Substitutions in a nanobody designed against a DUF5615 protein

The starting design is a 121-residue nanobody with no reliably predicted position on its target, a DUF5615 domain-containing protein from an Acidimicrobiales bacterium.

Target sequence: MRLLIDEMHSPRVAEALRADGWDAVALAEDGTLRGSPDARLLAVAVEAGRTMVTEDNGDFLRLAHLSRSEGNAHCGIIITASTRFYRGSVAYPNNLIEALRRFLAAPPVDGDTWVWWLS

Starting design: EVQLVESGGGLVQPGGSLRLSCAASGSISSFFLMAWYRQAPGKGRELVAGIVYDDTTFYADSVKGRFTISRDNAKNTLYLQMNSLRPEDTAVYYCAFSDGQLVRLDNPDYWGQGTLVTVSS

A model of the two together, with the target as the first chain:
């Protein structure tokens, strides 16, 4: 499973997962995508074959429900609930990194076009 | 086993309003995602609006600002308030529920039977 991590998350998340041997990139690491609409970013994730990792208070939740109109396939979306992975917490981003490690080791999903709320 | 029954559809003029209800045979507080879909004649079924267990809401671009999804856990009922209706909103409207952290946008766990909304002068 290959990840694309939303620009709101610390670039340390992708760095830690890459150190573990996972294929993960962060939007924060690509200045050419800075400021792009979320629809464009989801399209980039689909074209690259990447599962999107994003927060529950962004347009990605809306776009996940609208993906049917464009052929209806995406490579999955992982929602990081802001109440659980609050970016102002001292636990962040290590708590998110650990949750993603558990998910990647034993993904509770199969196929495409799924949405999973990370816990 | 949960049964879902939609009501509130009908004939309405452009610019009018309707409120759809989806009555569930059991508690809705345990469901992860509750949503409205619609299917216009000759078209595929499309997502209209959704509400997550934490009350986060989502809308299709075509209805955002005009439709409001809500729920009443005490009455085990999901609602769709539809304002400023247009002829292109004409469709059969379905409610659908998913009970787990895994959500597939084209395959919810439970579906209602549908209620027809016709927007015509």
């Amino acid at each position: 499973m290959r990840l694309l991590i939303d620009e709101m998350h610390s670039p340390r998340v992708a760095e830690a997962l890459r150190a573990d041997g996972w294929d993960a990139v962060a939007l924060a690491e690509d200045g050419t995508l800075r400021g792009s609409p979320d629809a464009r970013l989801l399209a980039v994730a689909v074209e690259a074959g990447r599962t999107m990792v994003t927060e529950d208070n962004g347009d990605f939740l809306r776009l996940a429900h609208l993906s049917r109109s464009e052929g209806n396939a995406h490579c999955g979306i992982i929602i990081t609930a802001s109440t659980r992975f609050y970016r102002g917490s001292v636990a962040y981003p290590n708590n998110l990194i650990e949750a993603l490690r558990r998910f990647l080791a034993a993904p509770p999903v199969d196929g495409d076009t799924w949405v999973w709320w990370l816990s | 086993e949960v049964q879902l029954v939609e009501s509130g559809g009908g004939l309405v003029q452009p610019g009018g309003s309707l409120r759809l209800s989806c009555a569930a045979s059991g508690s809705i507080s345990s469901f992860f995602l509750m949503a409205w879909y619609r299917q216009a004649p000759g078209k595929g079924r499309e997502l209209v609006a959704g509400i997550v267990y934490d009350d986060t809401t989502f809308y299709a671009d075509s209805v955002k600002g005009r439709f409001t999804i809500s729920r009443d856990n005490a009455k085990n009922t999901l609602y769709l308030q539809m304002n400023s209706l247009r002829p292109e909103d004409t469709a059969v409207y379905y409610c659908a529920f998913s009970d787990g952290q895994l959500v597939r946008l084209d395959n919810p766990d439970y579906w209602g039977q549908g209620t027809l909304v016709t927007v015509s002068s």

All structures are computed, and each effect comes from comparing predicted interfaces rather than from measurement. Residues are numbered sequentially along each chain, not by an antibody scheme. Substitutions are always in the binder, and each mutant is made from and compared with the best design so far, called the template.

1. When introduced into this binder, L102Y and V103L together are predicted to impair binding. Both enlarge side chains in CDR3, but neither template nor mutant can be placed reliably on the target, so contacts cannot explain the loss. The starting design remains the template.

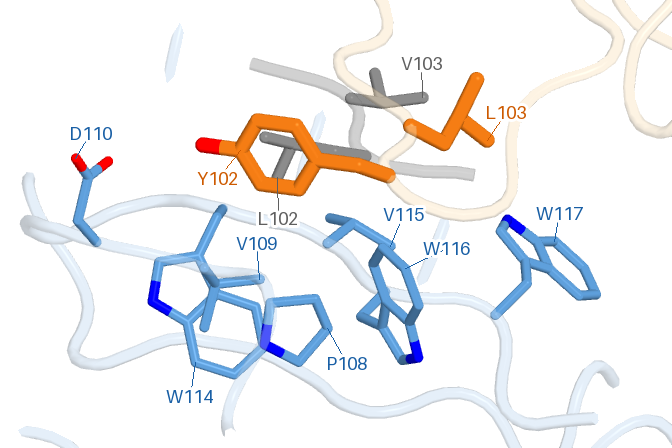
L102Y and V103L with target P108–D110 and W114–W117; old side chains are gray, new ones orange and target residues blue. In every panel, a dashed line is a polar contact in that particular model; the text goes by what most predictions agree on, which may be fewer bonds.

2. For the F32Y, T56I and V103I mutant, the modelled interface binds better. The nanobody now takes up a defined position. Y32 in CDR1 rests against target W117, I56 in CDR2 meets target D56, and I103 in CDR3 lies against target V115, their backbones joined by a hydrogen bond. Support from all three loops may be what settles the binder, although no single substitution can be credited. This mutant becomes the template.

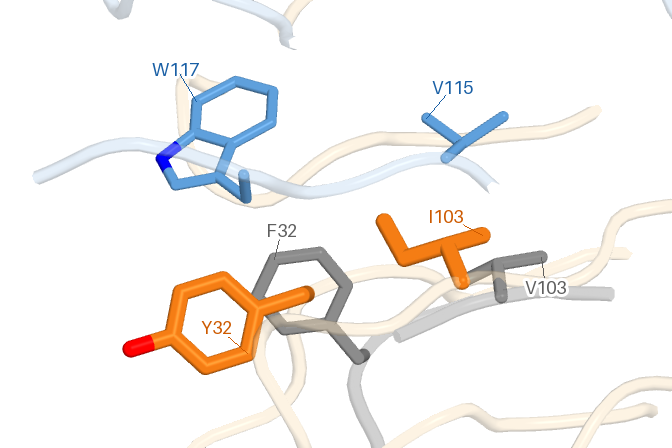
V103I and F32Y with target V115 and W117.

3. For predicted binding, P108F is essentially neutral. The CDR3 proline has no stable contact, and the phenylalanine only grazes target H65. Elsewhere, binder Y37 and R104 gain hydrogen bonds to target H65 and the D110 backbone, respectively, while binder D54 loses contact with target T83 and W117. Such changes may cancel out, and the template is unchanged.

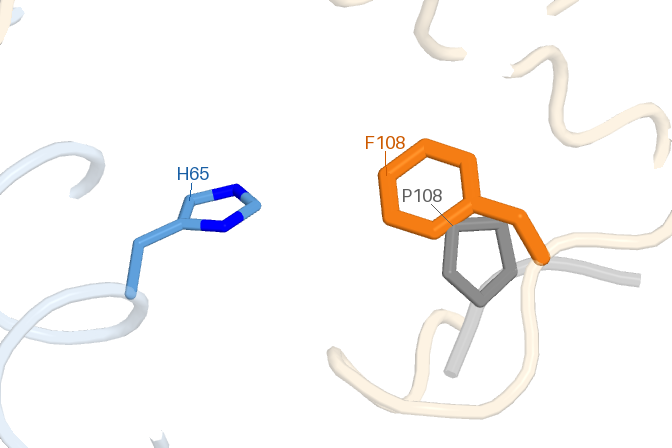
P108F with target H65.

4. Introduced into CDR3, Q101W impairs predicted binding. The glutamine lies against target W116 and W117, pairs backbone to backbone with W117, and makes further hydrogen bonds to that backbone and to target S119. With tryptophan, the binder's placement becomes uncertain. The bulky ring probably cannot reproduce this polar fit along the target strand, and Q101 stays.

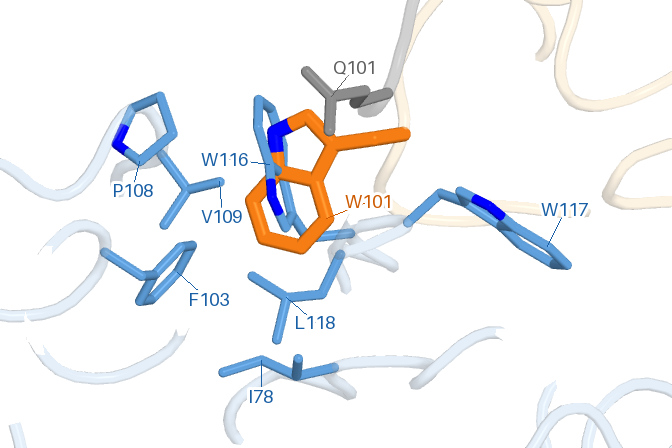
Q101W, overlaid on the template's pose, with target I78, F103, P108, V109 and W116–L118.

5. For the Q101M mutant, the interface is expected to bind worse, and again no dependable arrangement emerges. Methionine is close to glutamine in size but lacks its amide. This suggests that filling the space beside target W116 and W117 is insufficient without side-chain hydrogen bonding. The template is retained.

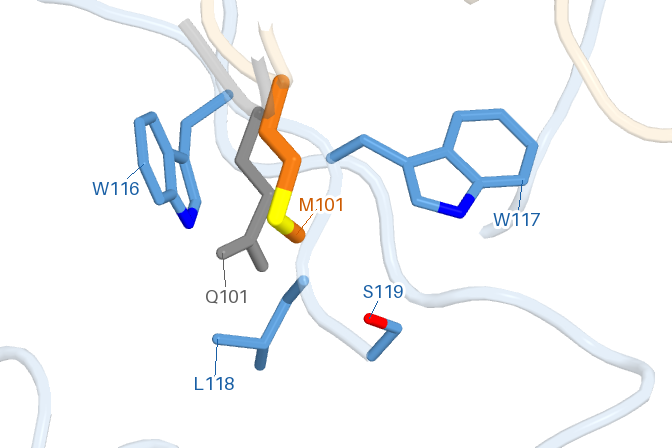
Q101M with target W116–S119.

6. For computed binding, the combination of Y32V, Q101M and L105S is strongly detrimental. It removes the ring against target W117, the amide beside target S119 and the CDR3 leucine against target L61 and H65, and the binder loses its defined position. Q101M is already unfavorable alone; shrinking the other side chains plausibly adds to the damage, but their shares cannot be separated. None is kept.

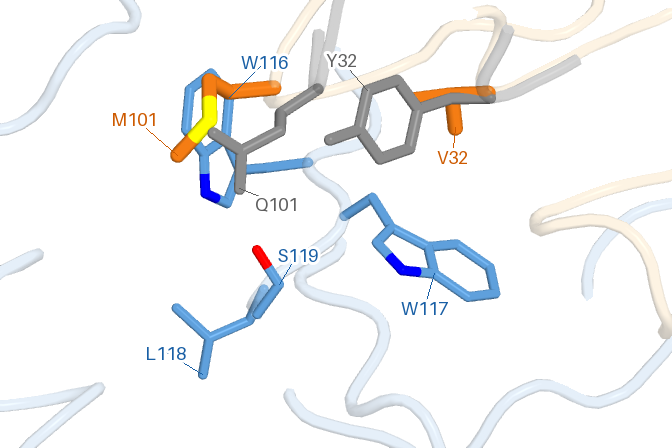
Q101M and Y32V, overlaid on the template's pose, with target W116–S119.

7. When introduced into CDR2, Y53N improves predicted binding. The tyrosine lies against target W117, whereas the asparagine has no consistent partner, so the benefit appears indirect. Binder I56 now reaches target L61 and W117. Binder D54 loses its contacts with target T83 and W117 but also escapes the like charge of target D56. Better nonpolar packing and less repulsion may outweigh the losses, and Y53N is carried forward.

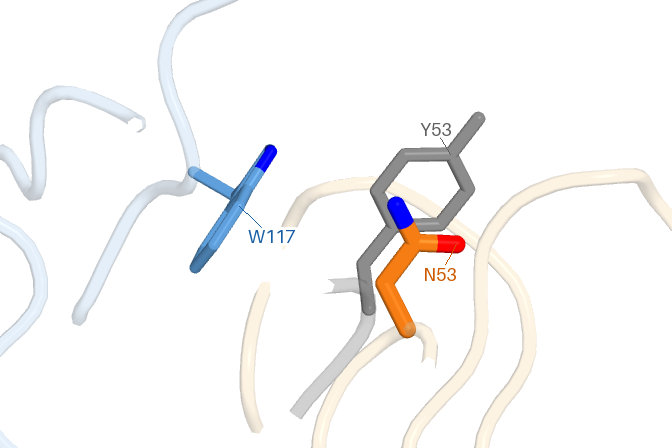
Y53N with target W117.

8. For the L105D mutant, the modelled interface binds far worse. Leucine rests against H65 on a target helix, while the aspartate mutant has no reliable placement. Partly burying a negative charge at this site is probably costly. The template keeps its leucine.

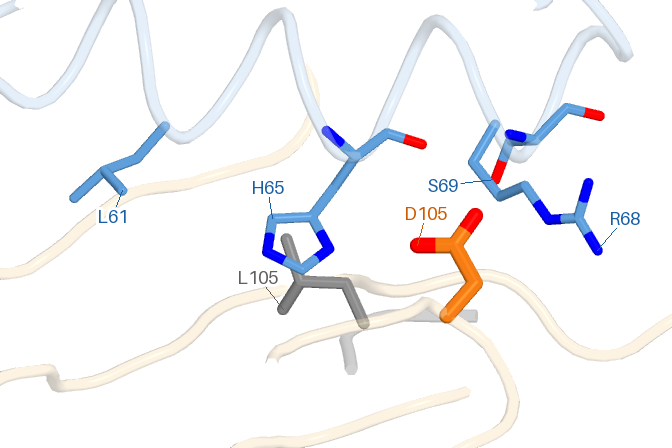
L105D with target L61, H65, R68 and S69.

9. For predicted binding, Y59I with Q101N and L105W is detrimental. Position 59 in CDR2 only brushes target R62 before and after, N101 preserves the glutamine's contacts, and W105 reaches target L61 as well as H65. These local contacts do not explain the decline, though the loss of a salt bridge between binder K64 and target D59 may contribute. The mutant is set aside.

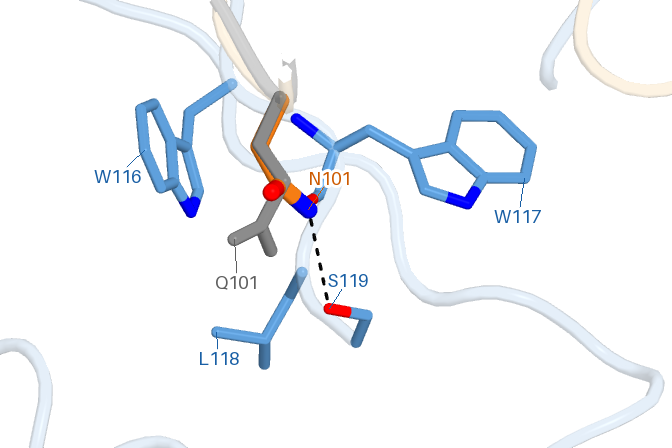
Q101N with target W116–S119.

10. Introduced together, D55R, I56V and L105W are expected to impair binding. In CDR2, R55 forms a hydrogen bond to target T83, which the aspartate only skims. The shorter V56 keeps target D56 and L61 but exchanges W117 for N57, and W105 adds target L61 and V115 to its contact with H65. Binder I103 also leaves target W117, so poorer coverage of that ring is one possible cause. The template stands.

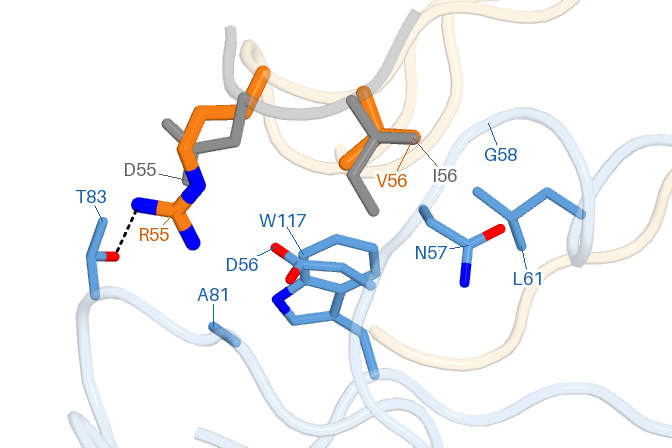
I56V and D55R with target D56–G58, L61, A81, T83 and W117.

11. For the L105T mutant, the computed interface binds better. Threonine preserves the leucine's packing against target H65 and adds a hydrogen bond to it, while binder I56 gains contact with target N57. A compact side chain bearing both a methyl and a hydroxyl seems well suited to histidine, which is both aromatic and polar. L105T joins the template.

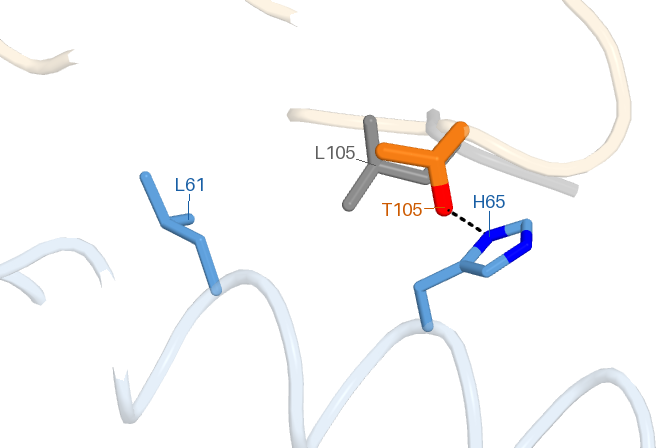
L105T with target L61 and H65.

12. For modelled binding, T57Q with T105H is strongly detrimental, and the binder's position becomes uncertain. In the template, T57 in CDR2 scarcely meets target G58, whereas T105 packs and hydrogen bonds with target H65. Crowding by the larger histidine is therefore a plausible cause, although an effect of T57Q cannot be excluded. Both threonines stay.

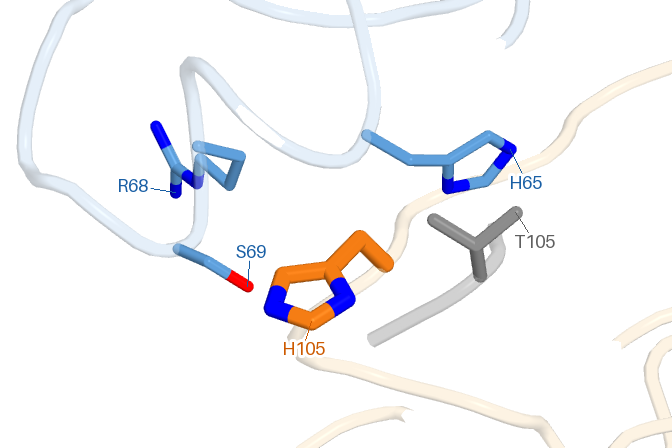
T105H with target H65, R68 and S69.

13. When introduced into this binder, N53Y and P108L greatly improve predicted binding. The nanobody shifts on the target. N53 by now touches target W117, and the restored tyrosine keeps that contact while adding a hydrogen bond to target R84. L108, like the proline, has no stable partner. Binder L33 comes against target H65, framework Y37 and R45 gain backbone-mediated hydrogen bonds to target H65 and S67, and binder D55 moves clear of the like-charged target D56, although binder I56 loses target N57 and W117. Since removing this tyrosine is favorable in mutant 7, its value probably depends on the surrounding sequence and pose, and neither substitution can take sole credit. Both are carried forward.

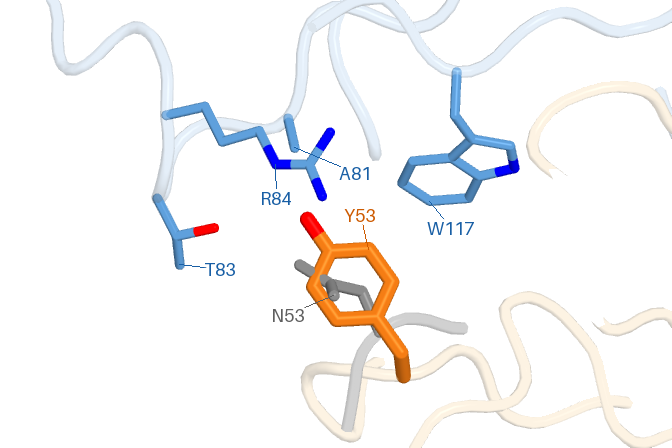
N53Y with target A81, T83, R84 and W117.

14. For the I56Y and F58R mutant, the interface is predicted to bind far worse. In the template's CDR2, I56 meets target D56 and L61, and F58 lies along the target helix at G58, L61, R62 and H65. The mutant has no well-defined placement. Tyrosine may be too bulky, and arginine would replace a broad nonpolar contact with a positive charge near target R62; either could be responsible. Neither is kept.

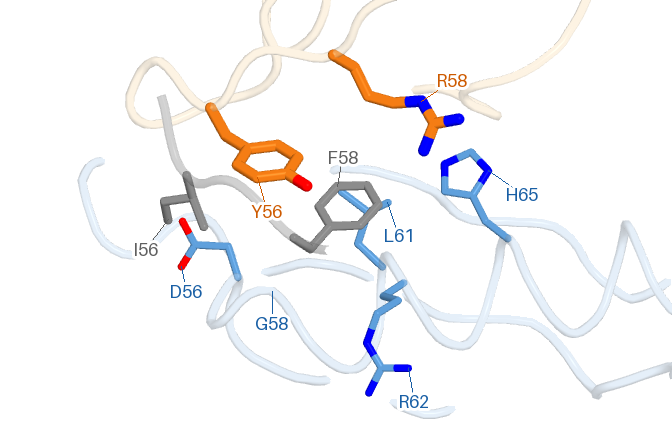
I56Y and F58R with target D56, G58, L61, R62 and H65.

15. For computed binding, Y32E is strongly detrimental. The tyrosine rests against target W117 and now also hydrogen bonds to target R84. Glutamate could in principle pair with that arginine, yet the mutant cannot be placed reliably, suggesting that a complementary charge does not replace packing against the tryptophan. Y32 remains.

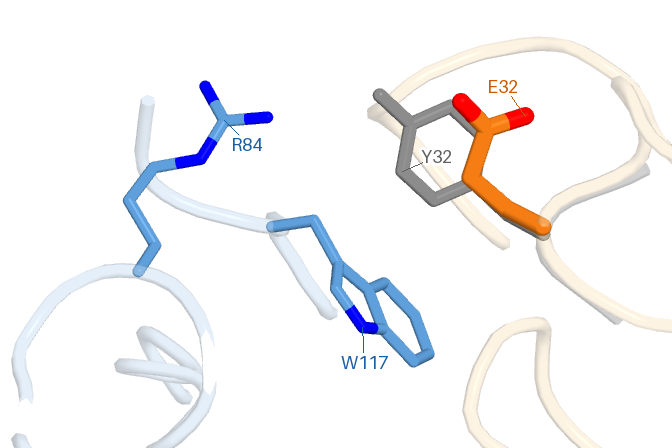
Y32E with target R84 and W117.

16. Introduced into the template, T105I has essentially no effect on predicted binding. In the shifted pose, threonine touches target H65 and hydrogen bonds to the backbone of target L66. Isoleucine gives up that bond but touches both H65 and target S67, while binder R104 loses contact with target W114. Packing by another branched side chain apparently compensates for the missing hydroxyl. The template keeps T105.

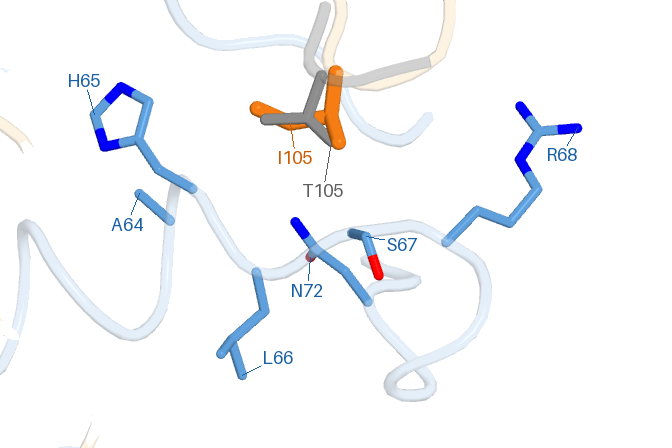
T105I with target A64–R68 and N72.

17. For the L33D and Y53F mutant, the modelled interface binds far worse. In CDR1, D33 replaces packing against target H65 with a hydrogen bond. F53 keeps target W117 and gains A81 but lacks the hydroxyl for bonding to target R84. Framework Y37 trades its bond to the target H65 backbone for one to the side chain, and binder R45 loses its bond to target S67. Charge burial and lost hydrogen bonds may both contribute, and the mutant is not retained.

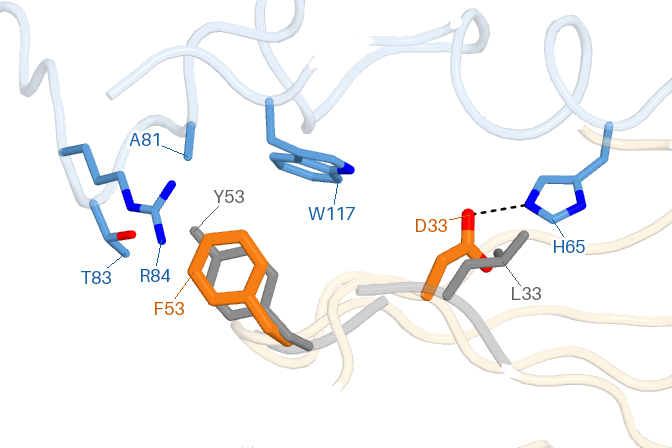
Y53F and L33D with target H65, A81, T83, R84 and W117.

The best design overall is mutant 13, which is predicted to bind far better than the start, through a confidently modelled interface. It carries F32Y, T56I, V103I, L105T and P108L, with position 53 returned to tyrosine.

Final design: EVQLVESGGGLVQPGGSLRLSCAASGSISSFYLMAWYRQAPGKGRELVAGIVYDDITFYADSVKGRFTISRDNAKNTLYLQMNSLRPEDTAVYYCAFSDGQLIRTDNLDYWGQGTLVTVSS

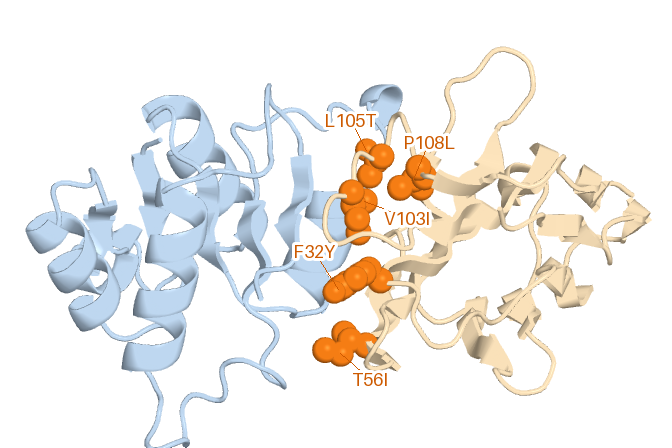
The final complex, with the target pale blue, the binder pale orange and side chains that differ from the start as orange spheres.

The predictions favor a binder that engages both the target's W114–W117 strand and its helical surface around L61 and H65. Along the strand, binder Q101 and I103 supply backbone pairing and packing, with an amide apparently preferred at 101, while binder R104 forms a salt bridge to nearby target D110. Tyrosines at binder positions 32 and 53 combine a ring against target W117 with a hydrogen bond to target R84. On the helical surface, the favored binder residues are nonpolar L33, I56 and F58, with a compact, branched threonine or isoleucine at 105. Framework hydrogen bonds support them, as do salt bridges from binder D61 and D106 to target R62 and R68, though these are not tested directly.

The predictions disfavor acidic residues at binder positions 32 and 105, and methionine or tryptophan at 101. Less certainly, because the substitutions occur only in combination, they also disfavor charge at 33 or 58, aromatic rings at 56 or 105, and phenylalanine at 53.